The target is a protein-tyrosine-phosphatase from Sarcocystidae.

Target sequence: MNEILPFLFLGGLKDAENPAALEAAGVRAVVTCCTYQECPKYTEKEGLDYFRVDVEDTSREPLHLYFQEAGQFIDRYVSRQQTVLVHCKAGVSRSASVVLSYLIGCKKFALQEAFFHVLTKRPCICPNIGFMEQLCAYEREVRDSCSVCMFKYTDWYTADSSYRPAIPDLEP

Starting minibinder, 67 residues: MTVAERAHALLDRFNDIPDAEYERQARALLAELSAADDDPVNRRAKHLLRPQLMAAEQDLEEARRRR

The predicted pose of the binder on its target:
Amino acid sequence: MNEILPFLFLGGLKDAENPAALEAAGVRAVVTCCTYQECPKYTEKEGLDYFRVDVEDTSREPLHLYFQEAGQFIDRYVSRQQTVLVHCKAGVSRSASVVLSYLIGCKKFALQEAFFHVLTKRPCICPNIGFMEQLCAYEREVRDSCSVCMFKYTDWYTADSSYRPAIPDLEP
Amino acid sequence: MTVAERAHALLDRFNDIPDAEYERQARALLAELSAADDDPVNRRAKHLLRPQLMAAEQDLEEARRRR
Repeated sequence: MNEILPFLFLGGLKDAENPAALEAAGVRAVVTCCTYQECPKYTEKEGLDYFRVDVEDTSREPLHLYFQEAGQFIDRYVSRQQTVLVHCKAGVSRSASVVLSYLIGCKKFALQEAFFHVLTKRPCICPNIGFMEQLCAYEREVRDSCSVCMFKYTDWYTADSSYRPAIPDLEP
Repeated sequence: MTVAERAHALLDRFNDIPDAEYERQARALLAELSAADDDPVNRRAKHLLRPQLMAAEQDLEEARRRR
């Protein structure tokens, strides 16, 4: 798992199921961005506070319905210097998108700025097209503008991996 | 099974096998996909595998740095 901000981590299910990693980072709260079939409630650790984002990693999932409440949950712990892990199965799409929503909603990042910040810390992030569209809509709601060109993101997202640059050009 | 179908089966196993094994299998499938016909099905399979291969590589690198 990777530190995105002081007291904020992004990772996958292997991190969330690793007691030594959770203890070493001092994790107090967990945002689980998985369906209950992928991450049953009985796998949640005692003594940690959980917020569930019950979605699949598909473009049609209404992830945006969770952005405000998940952001409030994250900010409650981070503002008190209590460590939060935000995770999904691989830490690529669902959890990355929730972290991005937190950065633009609570930390006043532009979406492009948030994406490059997180990409620098965790190079494997790759929100699906529908989630990036929902993040653009959320940025418009919060900031009255959108800093990401969805045509450029889609081109980068769908490019052949042999030719895809590590850092996309997202300028509107 | 096609190479793309095998790729999707591997994607489903990301958390079921060790990162070193996932890296090996994902790298082999990406090589096969790159040698296969460049069609939308094979491009999508490559596109989904690449971020998970990177995630496995990062977890392995992090484990080495903890020494």

All structures and binding changes here are computed predictions, unconfirmed by measurement.

## Trial 1: D12N+D38G

The binder's Asp12 grazes target Lys89, and Asp38 has no lasting contact. Does D12N+D38G hurt binding relative to the template, our best design so far?

Prediction: Yes, binding suffers, and the binder cannot be placed reliably. Such sparse contacts do not explain the loss. The starting design remains the template.

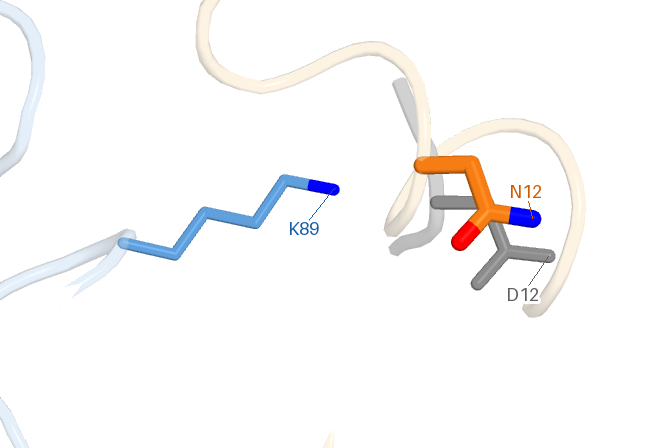
D12N near target Lys89, with the old side chain gray, the new one orange and target residues blue. In every panel, a dashed line is a polar contact in that particular model; a bond that most other predictions lack is treated as absent in the text.

## Trial 2: Q58I+E62Q

On the binder's third helix, Gln58 rests against target Cys124 and Glu62 hydrogen-bonds to the backbone of target Met1. What follows from Q58I+E62Q?

Prediction: Greatly enhanced binding. Both contacts persist, and binder Arg50 gains a hydrogen bond to target Ser161. Isoleucine may suit the nonpolar cysteine better, while glutamine bonds without carrying a charge, but their contributions cannot be separated. This becomes the template.

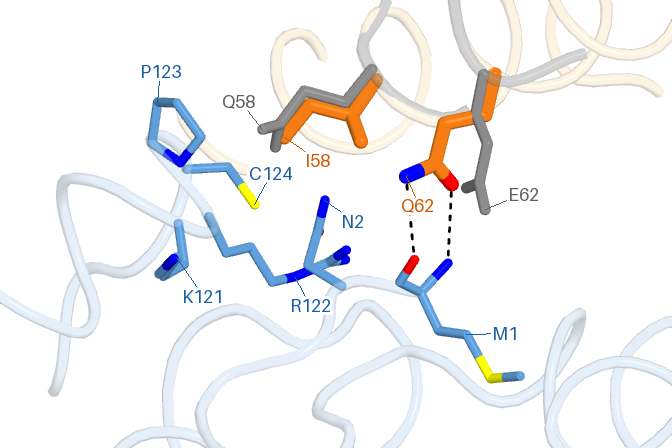
Q58I+E62Q with target Met1, Asn2 and Cys124.

## Trial 3: A55M

Binder Ala55, on the same helix, also touches target Cys124. How does A55M alter the interaction?

Prediction: It is sharply diminished, with no dependable binding pose. Methionine probably needs more room than this spot offers.

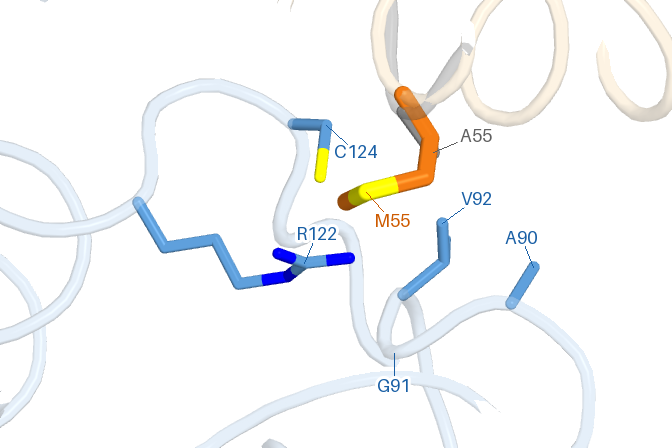
A55M overlaid on the template's pose, near target Val92 and Cys124.

## Trial 4: S34E

Ser34, in the binder's second helix, makes no regular contact with the target. Imagine the template with only S34E changed: how would affinity compare?

Prediction: Roughly unchanged. Glu34 lies near the like charge of target Asp160, apparently at little cost. The template stays.

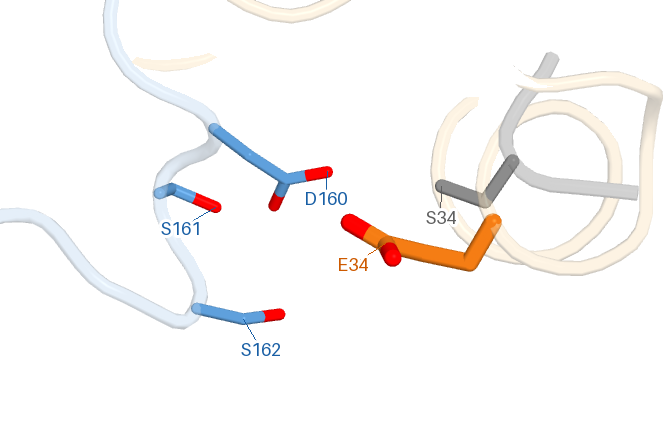
S34E near target Asp160 and Ser161.

## Trial 5: I58D+Q62R

Binder Ile58 leans on target Cys124, and Gln62 bonds to the target's Met1 backbone. What does I58D+Q62R do to binding?

Prediction: It impairs binding severely. Asp58 trades Cys124 for a hydrogen bond to target Asn2, while Arg62 only brushes Met1 and Asn2. The new bond seems poor compensation for the lost packing and backbone bond.

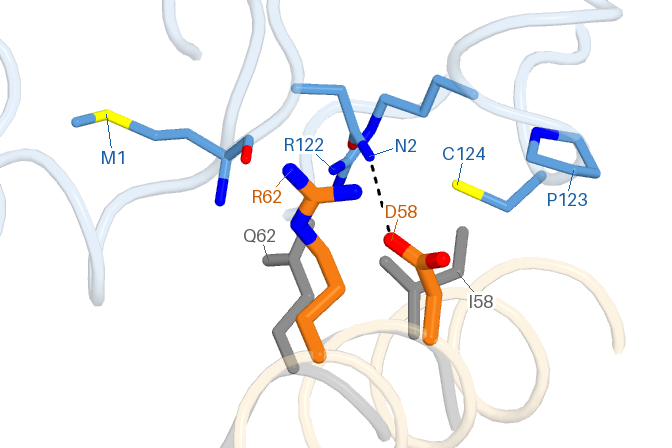
I58D+Q62R with target Met1, Asn2 and Cys124.

## Trial 6: D19Q+A55L

Binder Asp19, in the second helix, forms a salt bridge with target Lys14, and Ala55 meets target Cys124. Before we order D19Q+A55L, does it hurt binding?

Prediction: Yes, badly, and no convincing pose emerges. Leucine may crowd the site as methionine seems to, though losing the charge pair could also contribute.

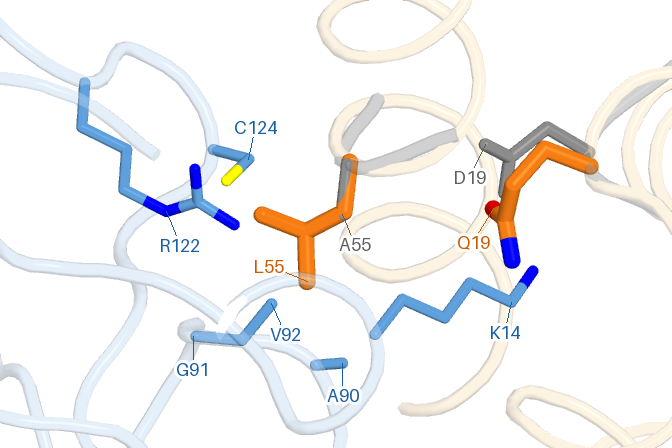
D19Q+A55L overlaid on the template's pose, near target Lys14 and Cys124.

## Trial 7: A55I

Again the binder's Ala55 sits against target Cys124. What is the consequence of A55I?

Prediction: Greatly reduced binding, with the binder's placement uncertain. This single mutation strengthens the inference that hydrophobicity cannot make up for excess size here.

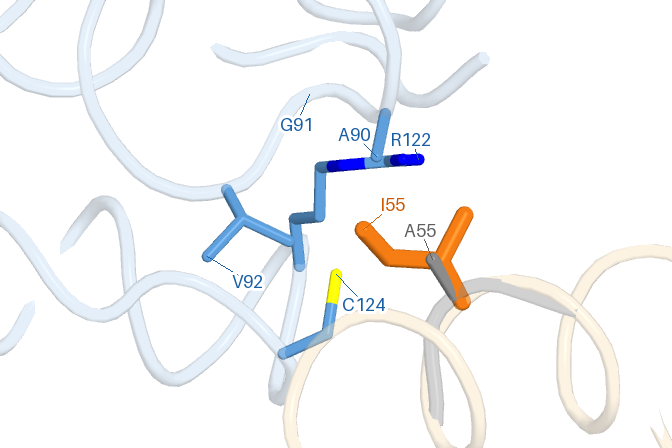
A55I overlaid on the template's pose, near target Val92 and Cys124.

## Trial 8: N15W+P51M

Asn15, in the binder's first helix, touches target Leu13 and hydrogen-bonds to the target's Lys89 backbone. Binder Pro51, in the third helix, nestles against target Val92 and Cys126. How does N15W+P51M alter the interaction?

Prediction: It is strongly diminished, and the complex has no reliable arrangement. Both replacements are larger, so either might obstruct a close fit.

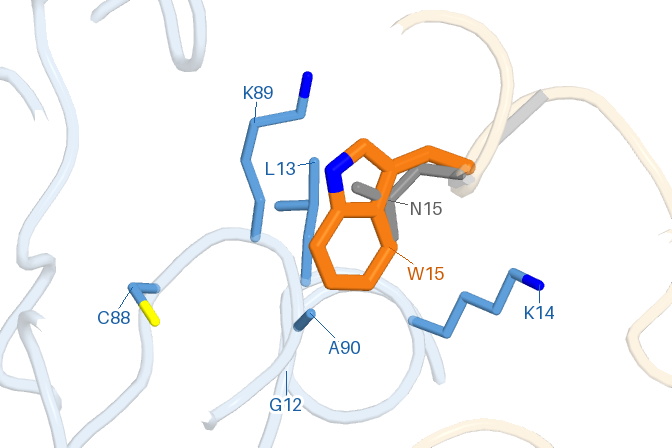
N15W overlaid on the template's pose, near target Leu13 and Lys89.

## Trial 9: H47F+P51W

The binder's third helix sets His47 against target Tyr157 and Thr158, and Pro51 against target Val92 and Cys126. How would affinity compare with H47F+P51W?

Prediction: Far lower than the template's, without a trustworthy pose. Proline to tryptophan is the bigger jump in size and the likelier culprit, although this pair cannot settle it.

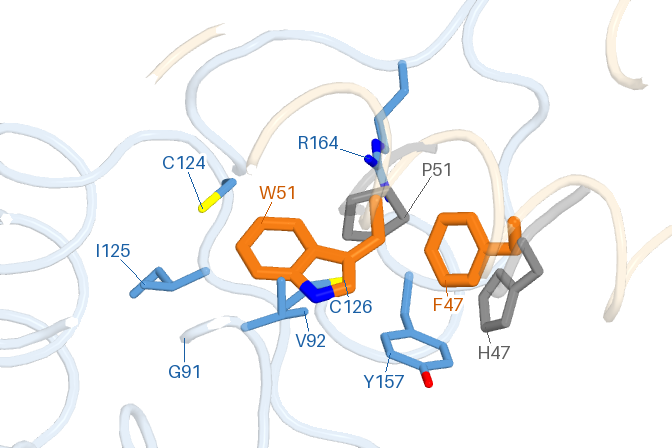
H47F+P51W overlaid on the template's pose, near target Val92, Cys126 and Tyr157.

## Trial 10: R50A+A55V

Binder Arg50 lies against target Ser161 and hydrogen-bonds to it, while Ala55 contacts target Cys124. What does R50A+A55V do?

Prediction: It greatly impairs binding. Ala50 hardly reaches Ser161, and Val55 keeps Cys124. Elsewhere, binder Asn15 loses its bond to target Lys89 and binder Pro51 loses target Cys126. Valine may nudge the binder out of place, but trimming arginine could matter too.

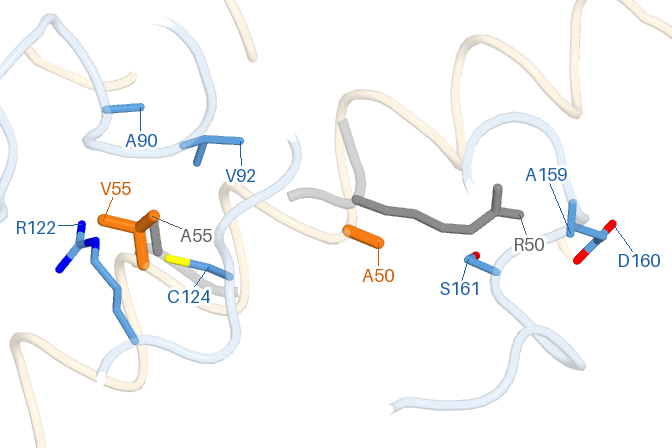
R50A+A55V with target Ser161 and Cys124.

## Trial 11: N15Q+D19A

Binder Asn15 touches target Leu13 and bonds to the target's Lys89 backbone, while Asp19 pairs with target Lys14. Would N15Q+D19A hurt binding?

Prediction: No, it is essentially neutral. Gln15 rests on Leu13 and Lys89 without the hydrogen bond, and Ala19 only skims Lys14. Both polar links appear dispensable, unless glutamine's packing offsets their loss. The template is retained.

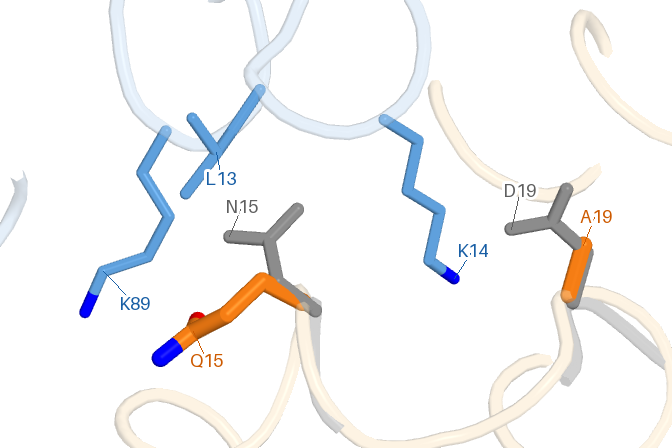
N15Q+D19A with target Leu13, Lys14 and Lys89.

## Trial 12: P51F

Binder Pro51 fits against target Val92 and Cys126. What follows from P51F alone?

Prediction: Much weaker binding. Phe51 keeps both neighbours and also reaches target Cys124 and Arg164. Touching more residues need not mean fitting better, and the ring may be too bulky.

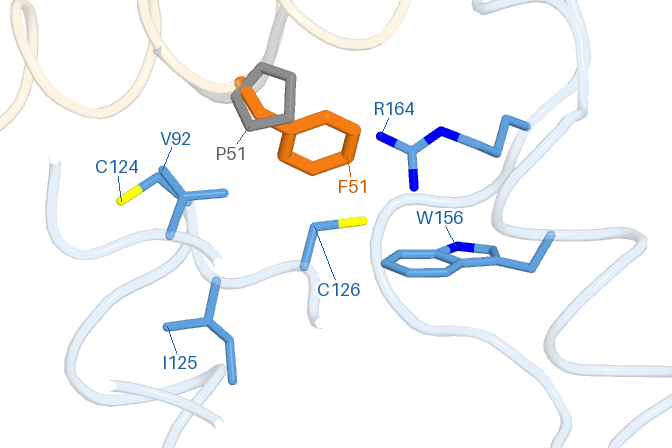
P51F among target Val92, Cys124, Cys126 and Arg164.

## Trial 13: F14Q

Phe14, in the binder's first helix, covers target Ala90, and its backbone hydrogen-bonds to target Lys14. How does F14Q alter the interaction?

Prediction: It is greatly diminished. Gln14 retains both contacts, and a backbone hydrogen bond from binder Asp12 to target Lys89 appears as Asn15's bond there disappears. Polar glutamine is probably a poor substitute for the ring's nonpolar surface.

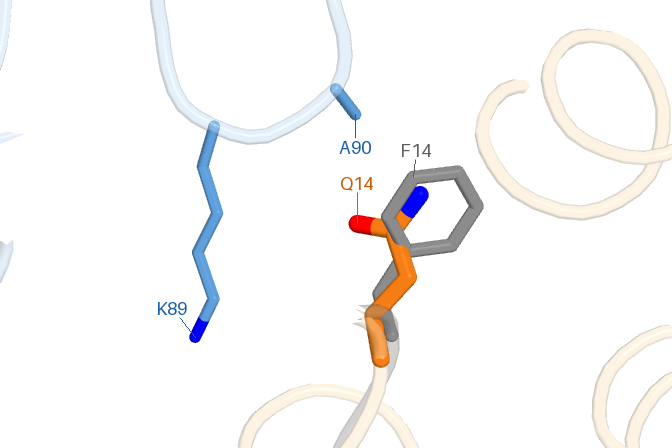
F14Q beside target Lys89 and Ala90.

## Trial 14: N15W+A55I

Binder Asn15 meets target Leu13 and the Lys89 backbone, and Ala55 meets target Cys124. How would a version with N15W+A55I compare?

Prediction: Far lower affinity, with no credible pose. A55I does this by itself, so we learn little about Trp15.

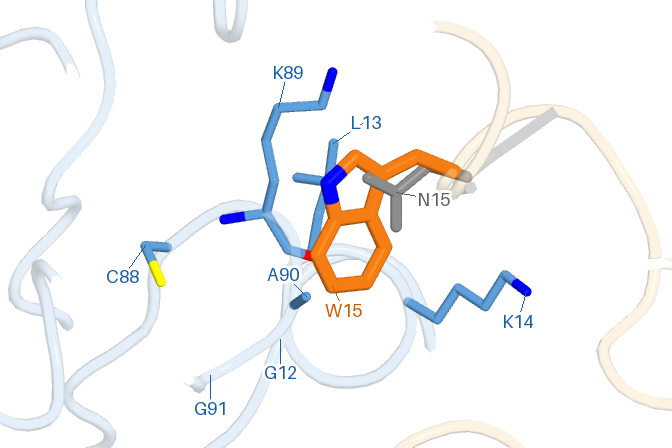
N15W overlaid on the template's pose, near target Leu13, Lys14 and Lys89.

## Trial 15: P51L

Return to binder Pro51, between target Val92 and Cys126. What does P51L do?

Prediction: It impairs binding, though less than phenylalanine does. Leu51 keeps both neighbours, and binder Asp19 adds packing against target Lys14. However, binder Gln52 leaves target Ala90 and binder Ala55 leaves target Cys124, suggesting that leucine props the helix away.

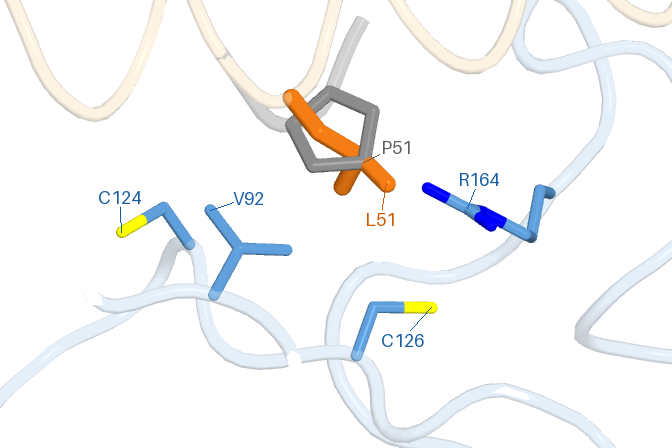
P51L with target Val92, Cys124 and Cys126.

## Trial 16: R50Q

Binder Arg50 both touches and hydrogen-bonds to target Ser161. Before we order R50Q, does it hurt binding?

Prediction: No, it is about neutral. Gln50 still lies against Ser161, so neither the charge nor the bond seems essential. The template stands.

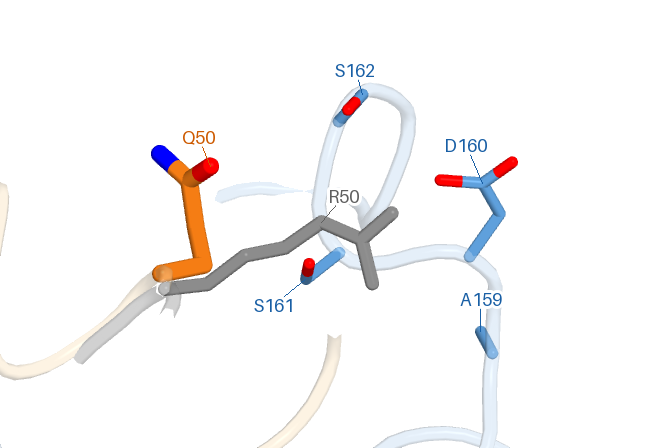
R50Q near target Asp160 and Ser161.

## Trial 17: H47Y

Binder His47 rests against target Tyr157 and Thr158. What is the consequence of H47Y?

Prediction: Enhanced binding. Tyr47 keeps both neighbours, and its larger ring may cover them better. Binder Arg50 loses its hydrogen bond to target Ser161, further suggesting that this bond is optional. This becomes the template.

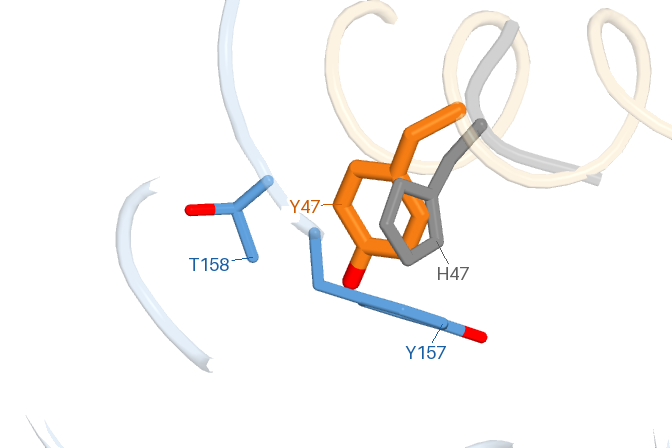
H47Y against target Tyr157 and Thr158.

## The final design

The best design carries H47Y+Q58I+E62Q. It is predicted to bind far better than the starting minibinder, with a confidently modelled interface.

Final sequence: MTVAERAHALLDRFNDIPDAEYERQARALLAELSAADDDPVNRRAKYLLRPQLMAAEIDLEQARRRR

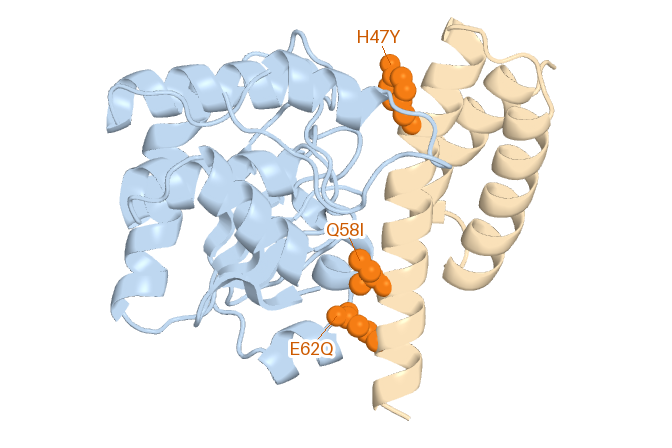
The final complex, with the target pale blue, the binder pale orange and the mutated side chains as orange spheres.

## What this target wants

The predictions favor a binder whose third helix fits closely against the target's Val92, Cys124 and Cys126. Keep Pro51 and Ala55 compact: every variant that enlarges either is predicted to bind less well, even with a hydrophobic replacement.

Larger rings suit other places. The predictions favor binder Phe14 over glutamine against target Ala90, and binder Tyr47 over histidine against target Tyr157 and Thr158. They also favor hydrophobic Ile58 at target Cys124 together with neutral Gln62 at the target's Met1 backbone. Avoid the charged Asp58 and Arg62 combination.

The binder's polar contacts look more negotiable. Position 50 tolerates glutamine, and Gln15 with Ala19 leaves predicted binding about the same. Here, preserving a snug fit appears to matter more than keeping every hydrogen bond or salt bridge.